# Side-chain substitutions in a minibinder against bacterial dihydrofolate reductase

The site on bacterial dihydrofolate reductase posed a mixed chemical problem. Leucine, proline and phenylalanine side chains lay among lysines, an arginine and exposed backbone groups, so a binder had to cover nonpolar surface while satisfying its polar neighbours. All structures and effects on binding described here were a model's best guesses, and none was measured.

Target sequence: MKAIVCADINWGIGKGTGMLFHIPADLKFFKEKTMGSTVIMGRTTFLSLPGQKALPGRKNIVLTRDENWSVENVTVCHGIDGLADIIENGENVFLMGGEAVYNELIDSCDEAYVTRVNADGKAEKFFPDLDRRAGWKLVERSAAQESNGYVFTFDRYVKK

Starting minibinder: NEELTEEEKQEEFEDEMSEMIELLHKKGIISESLSEKLLRDLFLYGKVPPDDLKMIYELAEKQ

A model of the two together, with the target as the first chain:
Amino acid sequence: MKAIVCADINWGIGKGTGMLFHIPADLKFFKEKTMGSTVIMGRTTFLSLPGQKALPGRKNIVLTRDENWSVENVTVCHGIDGLADIIENGENVFLMGGEAVYNELIDSCDEAYVTRVNADGKAEKFFPDLDRRAGWKLVERSAAQESNGYVFTFDRYVKK
Amino acid sequence: NEELTEEEKQEEFEDEMSEMIELLHKKGIISESLSEKLLRDLFLYGKVPPDDLKMIYELAEKQ
Repeated sequence: MKAIVCADINWGIGKGTGMLFHIPADLKFFKEKTMGSTVIMGRTTFLSLPGQKALPGRKNIVLTRDENWSVENVTVCHGIDGLADIIENGENVFLMGGEAVYNELIDSCDEAYVTRVNADGKAEKFFPDLDRRAGWKLVERSAAQESNGYVFTFDRYVKK
Repeated sequence: NEELTEEEKQEEFEDEMSEMIELLHKKGIISESLSEKLLRDLFLYGKVPPDDLKMIYELAEKQ
């Protein structure tokens, strides 16, 4: 399973109900990486999507404890036990947040695509610090890029 | 090759449309919040709602 995330210099990913940054190049990167795959997210992340509907061209899985919650074209899982079957039937599986889902499942990932933004977004929600997490290693960093006034890199981490 | 696949047509549309949206934002013609909405629709869902699409073309024509 892979994680995909946009994080600031402090591993920040969100503030309040919104994302920290509007970065067009990162939105395009996200689509390109996840198209044709399975995506796993928390309910709060799903509700932040435009129109609160499933992302097309991808198998959408929402992890939530709400037994009465359902959405068209979304597979709902109420615990990690149901994820094994879904992962086994998919080609690529991407964990796309939020904070609680990242914290719960990061050690089940073997790879992470991290868009590292060289800014302080003053986040209230965070991704695990992979530079300090045992078993995780930065293996690839793109050249610095700029989009919408933000400087960033596309980083890839692997878990030994 | 003279004929684009459906995937190549979609990529060309996304590239052209995203360029137009980003230019309108850079010129201050649309807000950052509107630019964000339009680019999320475009890249996450592969399309722009018809009314928004019309608005984008009309604003770009005046430039």

The binder's first helix formed salt bridges from Glu14 and Asp15 to the target's Lys31 and Lys28. Its second helix ran from the target's His22 past Leu27 to the loop around Pro50. Every substitution below was made in the binder, and each variant was compared with the baseline, the best design up to that point.

## Glutamate 22 to leucine, histidine 25 to leucine, leucine 44 to phenylalanine, tyrosine 45 to tryptophan

This variant was predicted to diminish binding sharply, and no reliable complex emerged. Leu44 and Tyr45 had fitted against the target's Pro50 and Leu55, where larger rings may have been hard to accommodate, although the first-helix substitutions could also have contributed.

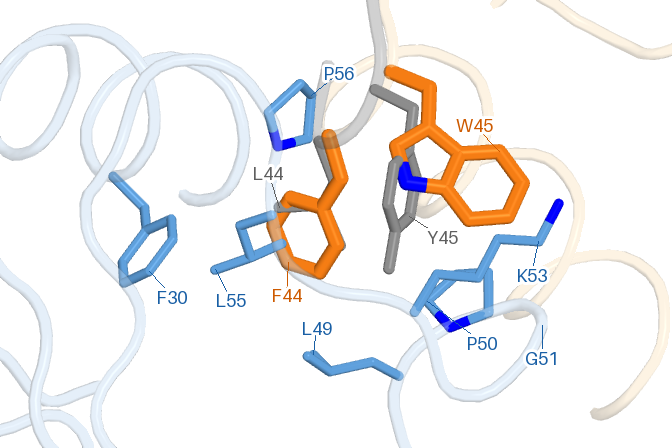
Leucine 44 to phenylalanine and tyrosine 45 to tryptophan near target Phe30, Pro50 and Leu55, with old side chains gray, new ones orange and target residues blue. Dashes in these pictures mark polar contacts in a single prediction; a bond that most other predictions lack is treated as absent in the text.

## Tyrosine 45 to histidine

Predicted binding was essentially unchanged, and the baseline stayed. Histidine kept the hydrogen bond to the target's Pro50 backbone and the packing against Pro50, Lys53 and Pro56. It lost the Lys53 backbone bond and the Leu55 contact, suggesting that a smaller polar ring supplied most of what was needed.

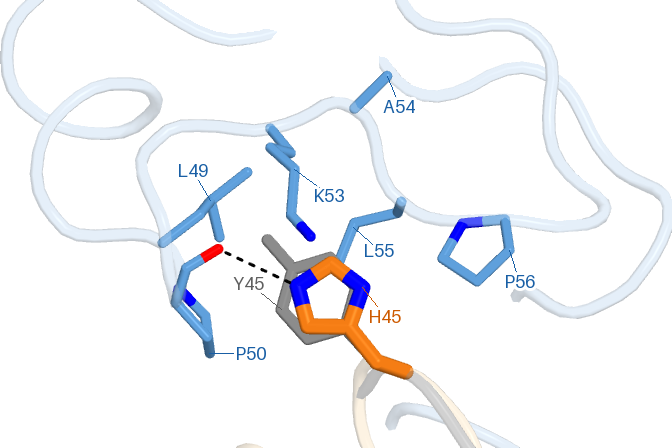
Tyrosine 45 to histidine beside target Pro50, Lys53, Leu55 and Pro56.

## Phenylalanine 43 to tyrosine

This substitution was predicted to boost binding and entered the baseline. Both rings lay against the target's Leu27 and Lys28, so the contacts did not explain the gain. A hydroxyl may simply have suited the polar surroundings of the lysine.

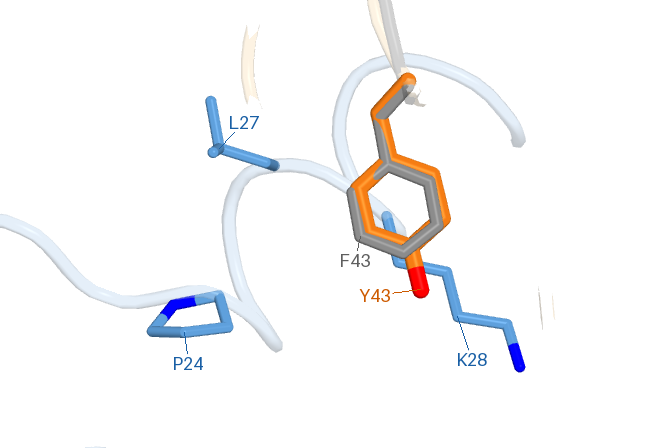
Phenylalanine 43 to tyrosine beside target Pro24, Leu27 and Lys28.

## Glutamate 14 to aspartate, glutamate 22 to aspartate, tyrosine 43 to histidine

Together these were predicted to diminish binding greatly, leaving the binder's placement uncertain. The shorter acids may have fallen short of the target's Lys31 and Pro24, while histidine offered less nonpolar surface to Leu27.

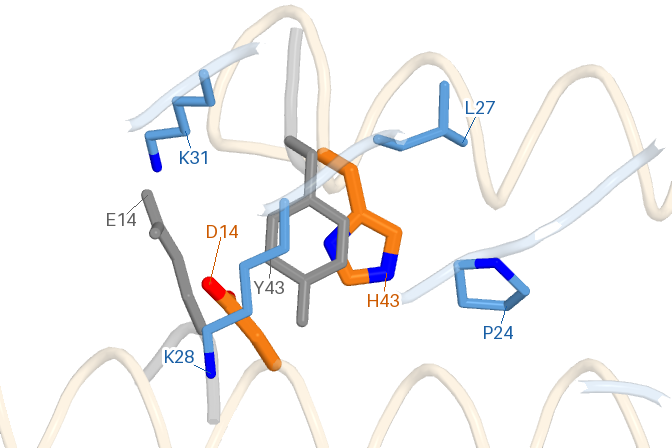
Tyrosine 43 to histidine and glutamate 14 to aspartate near target Leu27, Lys28 and Lys31.

## Serine 35 to glycine, arginine 40 to glutamine, leucine 44 to alanine

A steep fall in binding was predicted, without a dependable structure. In the baseline, Ser35 hydrogen-bonded to the target's His22, Arg40 reached the Ser48 backbone, and Leu44 rested on Phe30, Pro50 and Leu55. Trimming all three probably removed too much of the second helix's support.

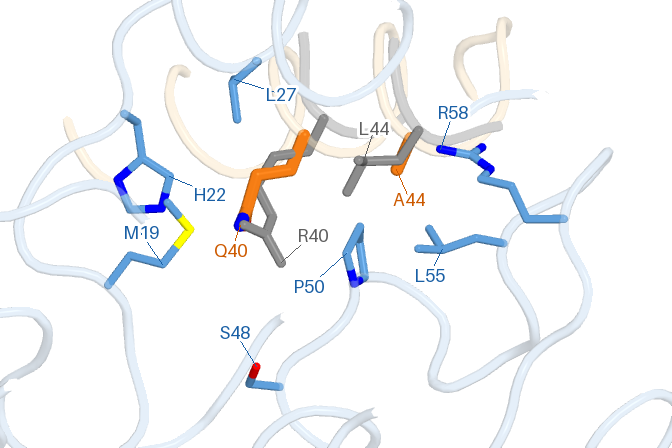
Arginine 40 to glutamine and leucine 44 to alanine near target Leu27, Ser48, Pro50 and Leu55.

## Glutamate 22 to tryptophan, histidine 25 to phenylalanine, serine 35 to histidine, tyrosine 45 to glutamine

The combination was predicted to diminish binding. Trp22 lay on the target's Asn148 instead of Pro24, Phe25 found no lasting partner, and His35 gave up the bond to His22. Gln45 held only the target's Pro50, while the binder's Arg40 lost its packing on Leu27 and Pro50. Thinner coverage of this region plausibly contributed.

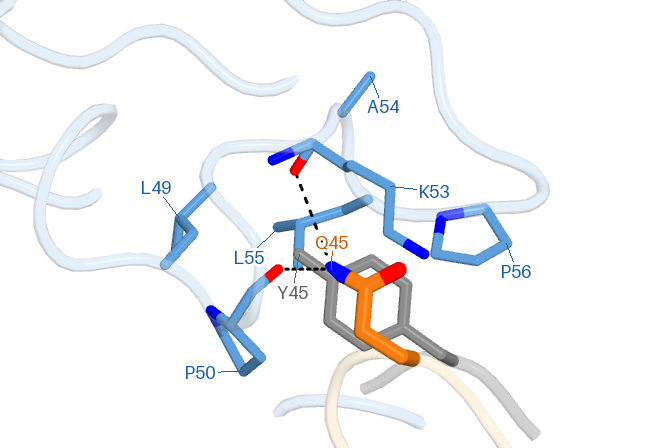
Tyrosine 45 to glutamine beside target Pro50, Lys53 and Pro56.

## Glutamate 22 to lysine, glutamate 36 to valine, tyrosine 45 to tryptophan

These substitutions were predicted to diminish binding severely, and the complex could not be modelled with confidence. Lysine reversed a charge near the target's Pro24, valine put a poor helix former against His22, and tryptophan may have crowded the Pro50 loop. Their effects could not be separated.

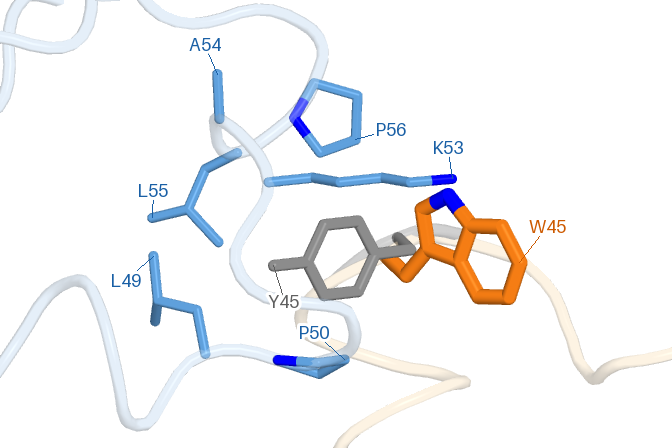
Tyrosine 45 to tryptophan beside target Pro50, Lys53, Leu55 and Pro56.

## Glutamate 32 to leucine

On its own, this change was predicted to diminish binding. Glutamate had only grazed the target's His22 and Asn148, whereas leucine settled against His22. The closer contact did not account for the decline.

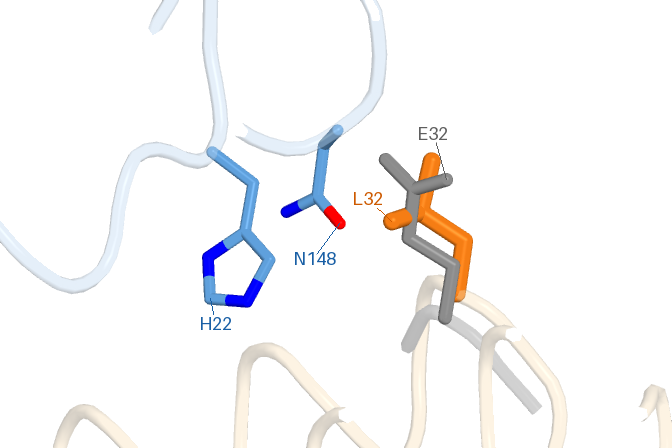
Glutamate 32 to leucine near target His22 and Asn148.

## Aspartate 15 to valine, serine 35 to tyrosine, glutamate 36 to asparagine, tyrosine 43 to aspartate

Predicted binding dropped sharply, and no trustworthy arrangement was found. Valine could not maintain the salt bridge to the target's Lys28, and aspartate replaced the ring on Leu27 with a charge. Either could have been costly, as could the changes facing His22.

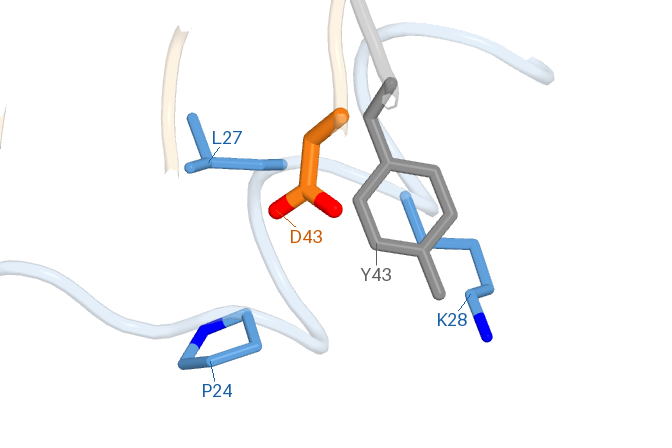
Tyrosine 43 to aspartate beside target Pro24, Leu27 and Lys28.

## Glutamate 14 to glutamine, serine 35 to threonine, glutamate 36 to alanine, arginine 40 to phenylalanine

This set was predicted to diminish binding. Ala36 still touched the target's His22, but the Lys31 salt bridge and the hydrogen bonds to His22 and Ser48 disappeared. Phe40 added contacts with the target's Met19 and Leu49, while the binder's Leu44 and Tyr45 lost hold of Pro50. The new packing apparently did not repay these losses.

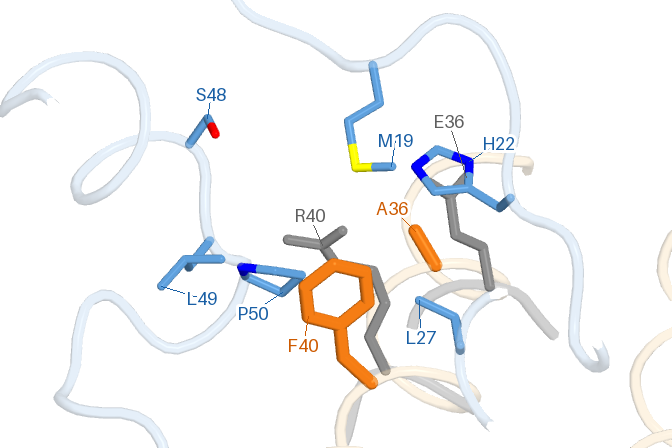
Arginine 40 to phenylalanine and glutamate 36 to alanine near target Met19, His22, Leu27 and Pro50.

## Glutamate 14 to aspartate, glutamate 22 to aspartate, tyrosine 43 to aspartate

The three aspartates were predicted to diminish binding drastically, with no well-defined complex. Losing the ring on the target's Leu27 was a plausible cause, but the same shortened acids had accompanied histidine 43 earlier and could have explained both results.

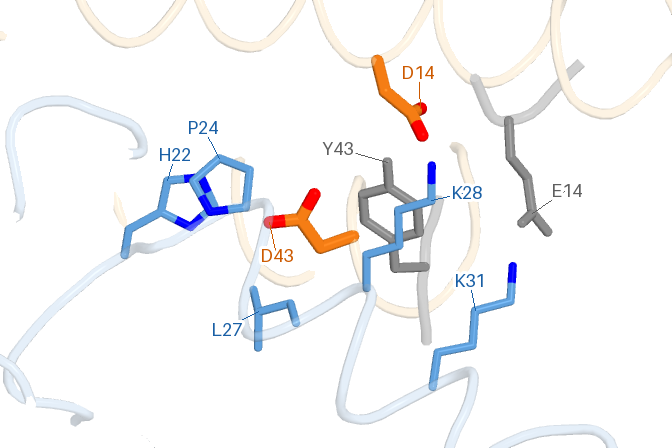
Tyrosine 43 to aspartate and glutamate 14 to aspartate near target Leu27, Lys28 and Lys31.

## Lysine 9 to arginine, leucine 34 to methionine, serine 35 to alanine

Little change in binding was predicted, so the baseline stood. Positions 9 and 34 made no sustained target contact before or after. Ala35 touched the target's His22 without serine's hydrogen bond, and the binder's Glu11 gained a salt bridge to Lys28. The serine bond thus seemed dispensable here.

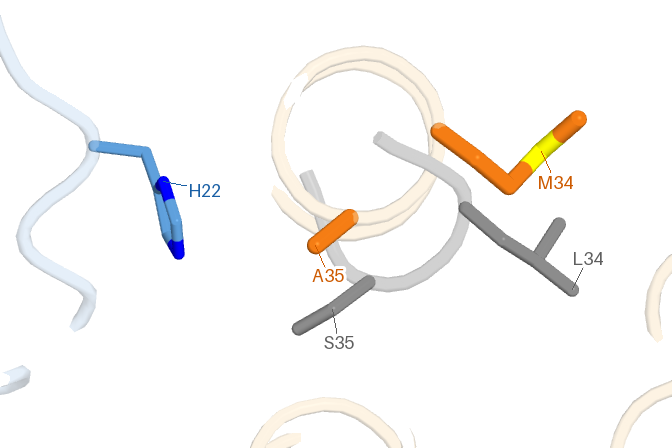
Serine 35 to alanine and leucine 34 to methionine, with target His22.

## Glutamate 14 to arginine, glutamate 36 to glutamine, aspartate 41 to asparagine, tyrosine 43 to proline

This variant was predicted to diminish binding strongly and could not be docked convincingly. Arginine put a positive charge where glutamate had paired with the target's Lys31. Proline removed the ring from Leu27 and probably disturbed the second helix, which also lost two acidic groups.

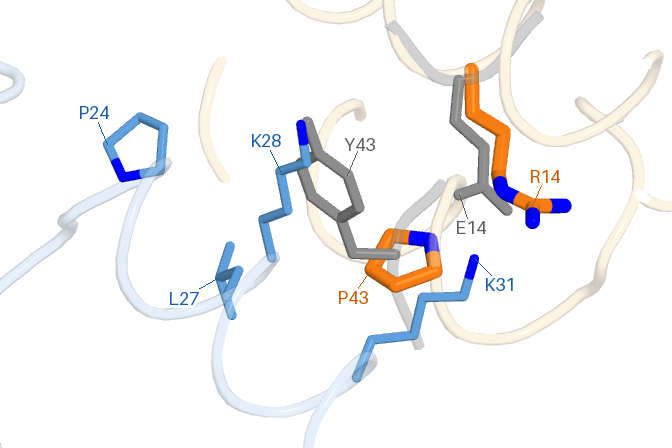
Tyrosine 43 to proline and glutamate 14 to arginine, overlaid on the baseline's pose near target Leu27, Lys28 and Lys31.

## Aspartate 15 to asparagine, serine 35 to threonine, leucine 44 to valine, tyrosine 45 to histidine

A large loss of binding was predicted, and the binder's position was unresolved. Histidine 45 had been tolerated alone. Suspicion therefore fell more on the lost charge opposite the target's Lys28, valine's shorter reach toward Phe30 and Leu55, or the added β-branching within the helix.

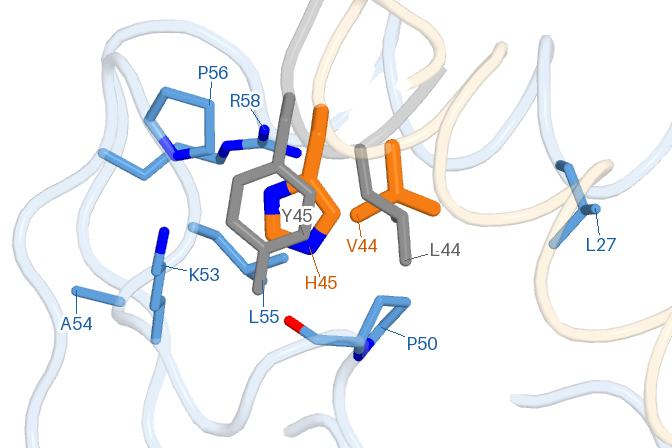
Tyrosine 45 to histidine and leucine 44 to valine near target Pro50, Leu55 and Arg58.

## Serine 18 to valine

The substitution was predicted to diminish binding. Neither side chain consistently touched the target, but the binder's Glu22, a helical turn away, lost contact with the target's Pro24. This suggested an indirect effect on how the first helix sat.

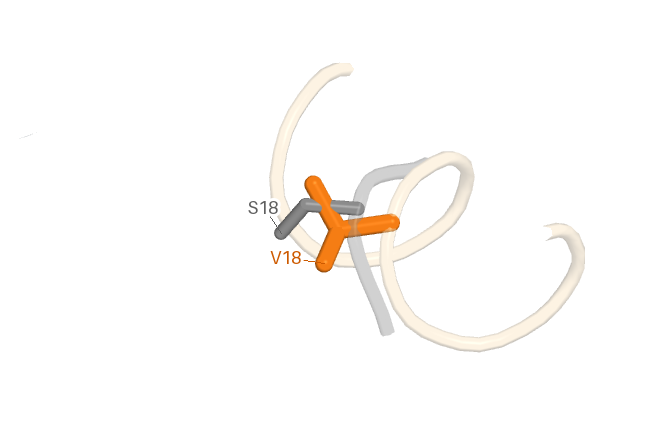
Serine 18 to valine, with no target residue near enough to be drawn.

## Glutamate 22 to serine, glutamate 36 to aspartate, leucine 39 to tryptophan

These changes were predicted to boost binding and were all carried forward. Trp39 spanned the target's Pro24 and Asn148, whereas leucine had touched His22 and Pro24. Asp36 added a hydrogen bond to His22, and the binder's His25 formed one to Asn148, although Leu44 left Pro50. Ser22 only brushed Pro24 and may have made room for the indole, but no substitution could be credited individually.

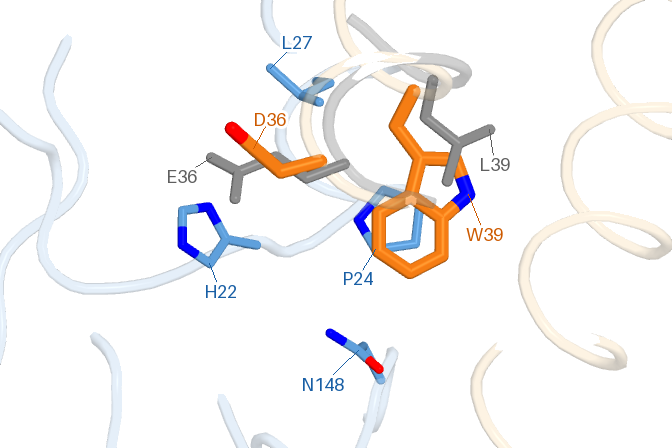
Leucine 39 to tryptophan and glutamate 36 to aspartate near target His22, Pro24 and Asn148.

## Glutamate 32 to proline, aspartate 36 to tyrosine, arginine 40 to glycine, aspartate 41 to histidine

Binding was predicted to remain about level, and the variant was not adopted. Pro32 left the target's His22, Tyr36 touched it without a hydrogen bond, and Gly40 gave up most of arginine's contacts. The binder's His41 and Leu44 gained packing on the target's Pro50, which may have compensated.

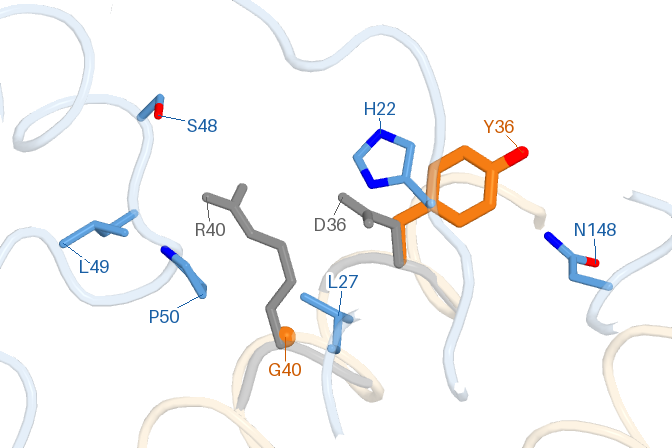
Arginine 40 to glycine and aspartate 36 to tyrosine near target His22, Leu27, Ser48 and Pro50.

## Serine 22 to proline, aspartate 36 to glutamate, arginine 40 to phenylalanine, tyrosine 45 to histidine

The variant was predicted to diminish binding steeply, with no credible binding mode. Proline may have distorted the first helix, while the other changes put hydrogen bonds to the target's His22, Ser48 and Lys53 at risk.

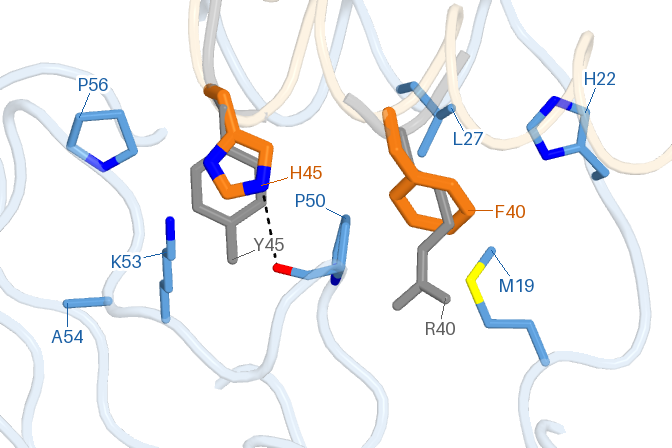
Tyrosine 45 to histidine and arginine 40 to phenylalanine near target Leu27, Pro50 and Lys53.

## Serine 18 to valine, glutamate 32 to leucine, leucine 42 to valine, valine 48 to leucine

This combination was predicted to boost binding and became the baseline. Like their predecessors, Val18 skimmed the target's Pro24, Leu32 rested on His22, and Val42 and Leu48 had no persistent target contacts. The binder's Trp39 gained contact with His22, while His25 lost its bond to Asn148. Val18 and Leu32 had each been unfavorable alone in an earlier baseline, so their effects probably depended on their neighbours. The contacts gave no clear explanation for the gain.

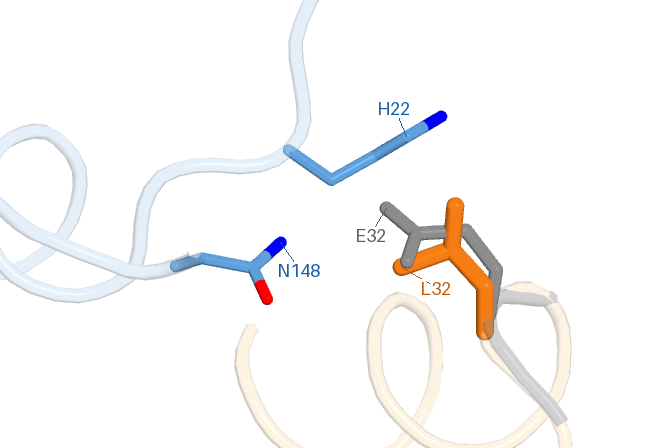
Glutamate 32 to leucine beside target His22 and Asn148.

## The final design and the site's preferences

The last variant was the best overall, with a confidently modelled interface and far better predicted binding than the starting minibinder.

Final sequence: NEELTEEEKQEEFEDEMVEMISLLHKKGIISLSLSDKLWRDVYLYGKLPPDDLKMIYELAEKQ

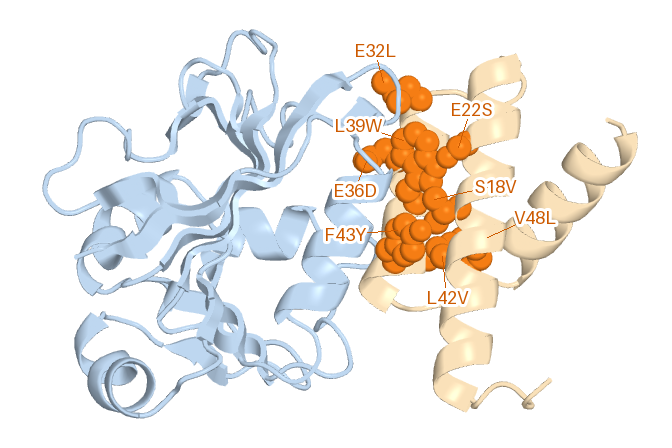
The final complex, with the target pale blue, the binder pale orange and side chains that differ from the start as orange spheres.

The predictions favored a largely nonpolar face on the binder's second helix, with polar groups at its edges. Tyrosine was preferred to phenylalanine at position 43, against the target's Leu27 and Lys28. Leu44 covered Phe30 and Leu55 and bonded through its backbone to Arg58. Position 45 suited a hydrogen-bonding ring, tyrosine or histidine, against the Pro50 loop. Around the target's His22, Pro24 and Asn148, the favored arrangement combined Trp39 and Asp36 with a small residue at 22, later joined by Leu32. Arg40 linked the target's Leu27, Ser48 and Pro50 but was replaceable in one combination. On the first helix, Glu14 and Asp15 complemented the target's Lys31 and Lys28.

The predictions disfavored variants that altered those two acids, replaced Leu44, put histidine, aspartate or proline at 43, or placed tryptophan at 45. Each of these was tested only alongside other substitutions, so they stood as cautions rather than isolated effects.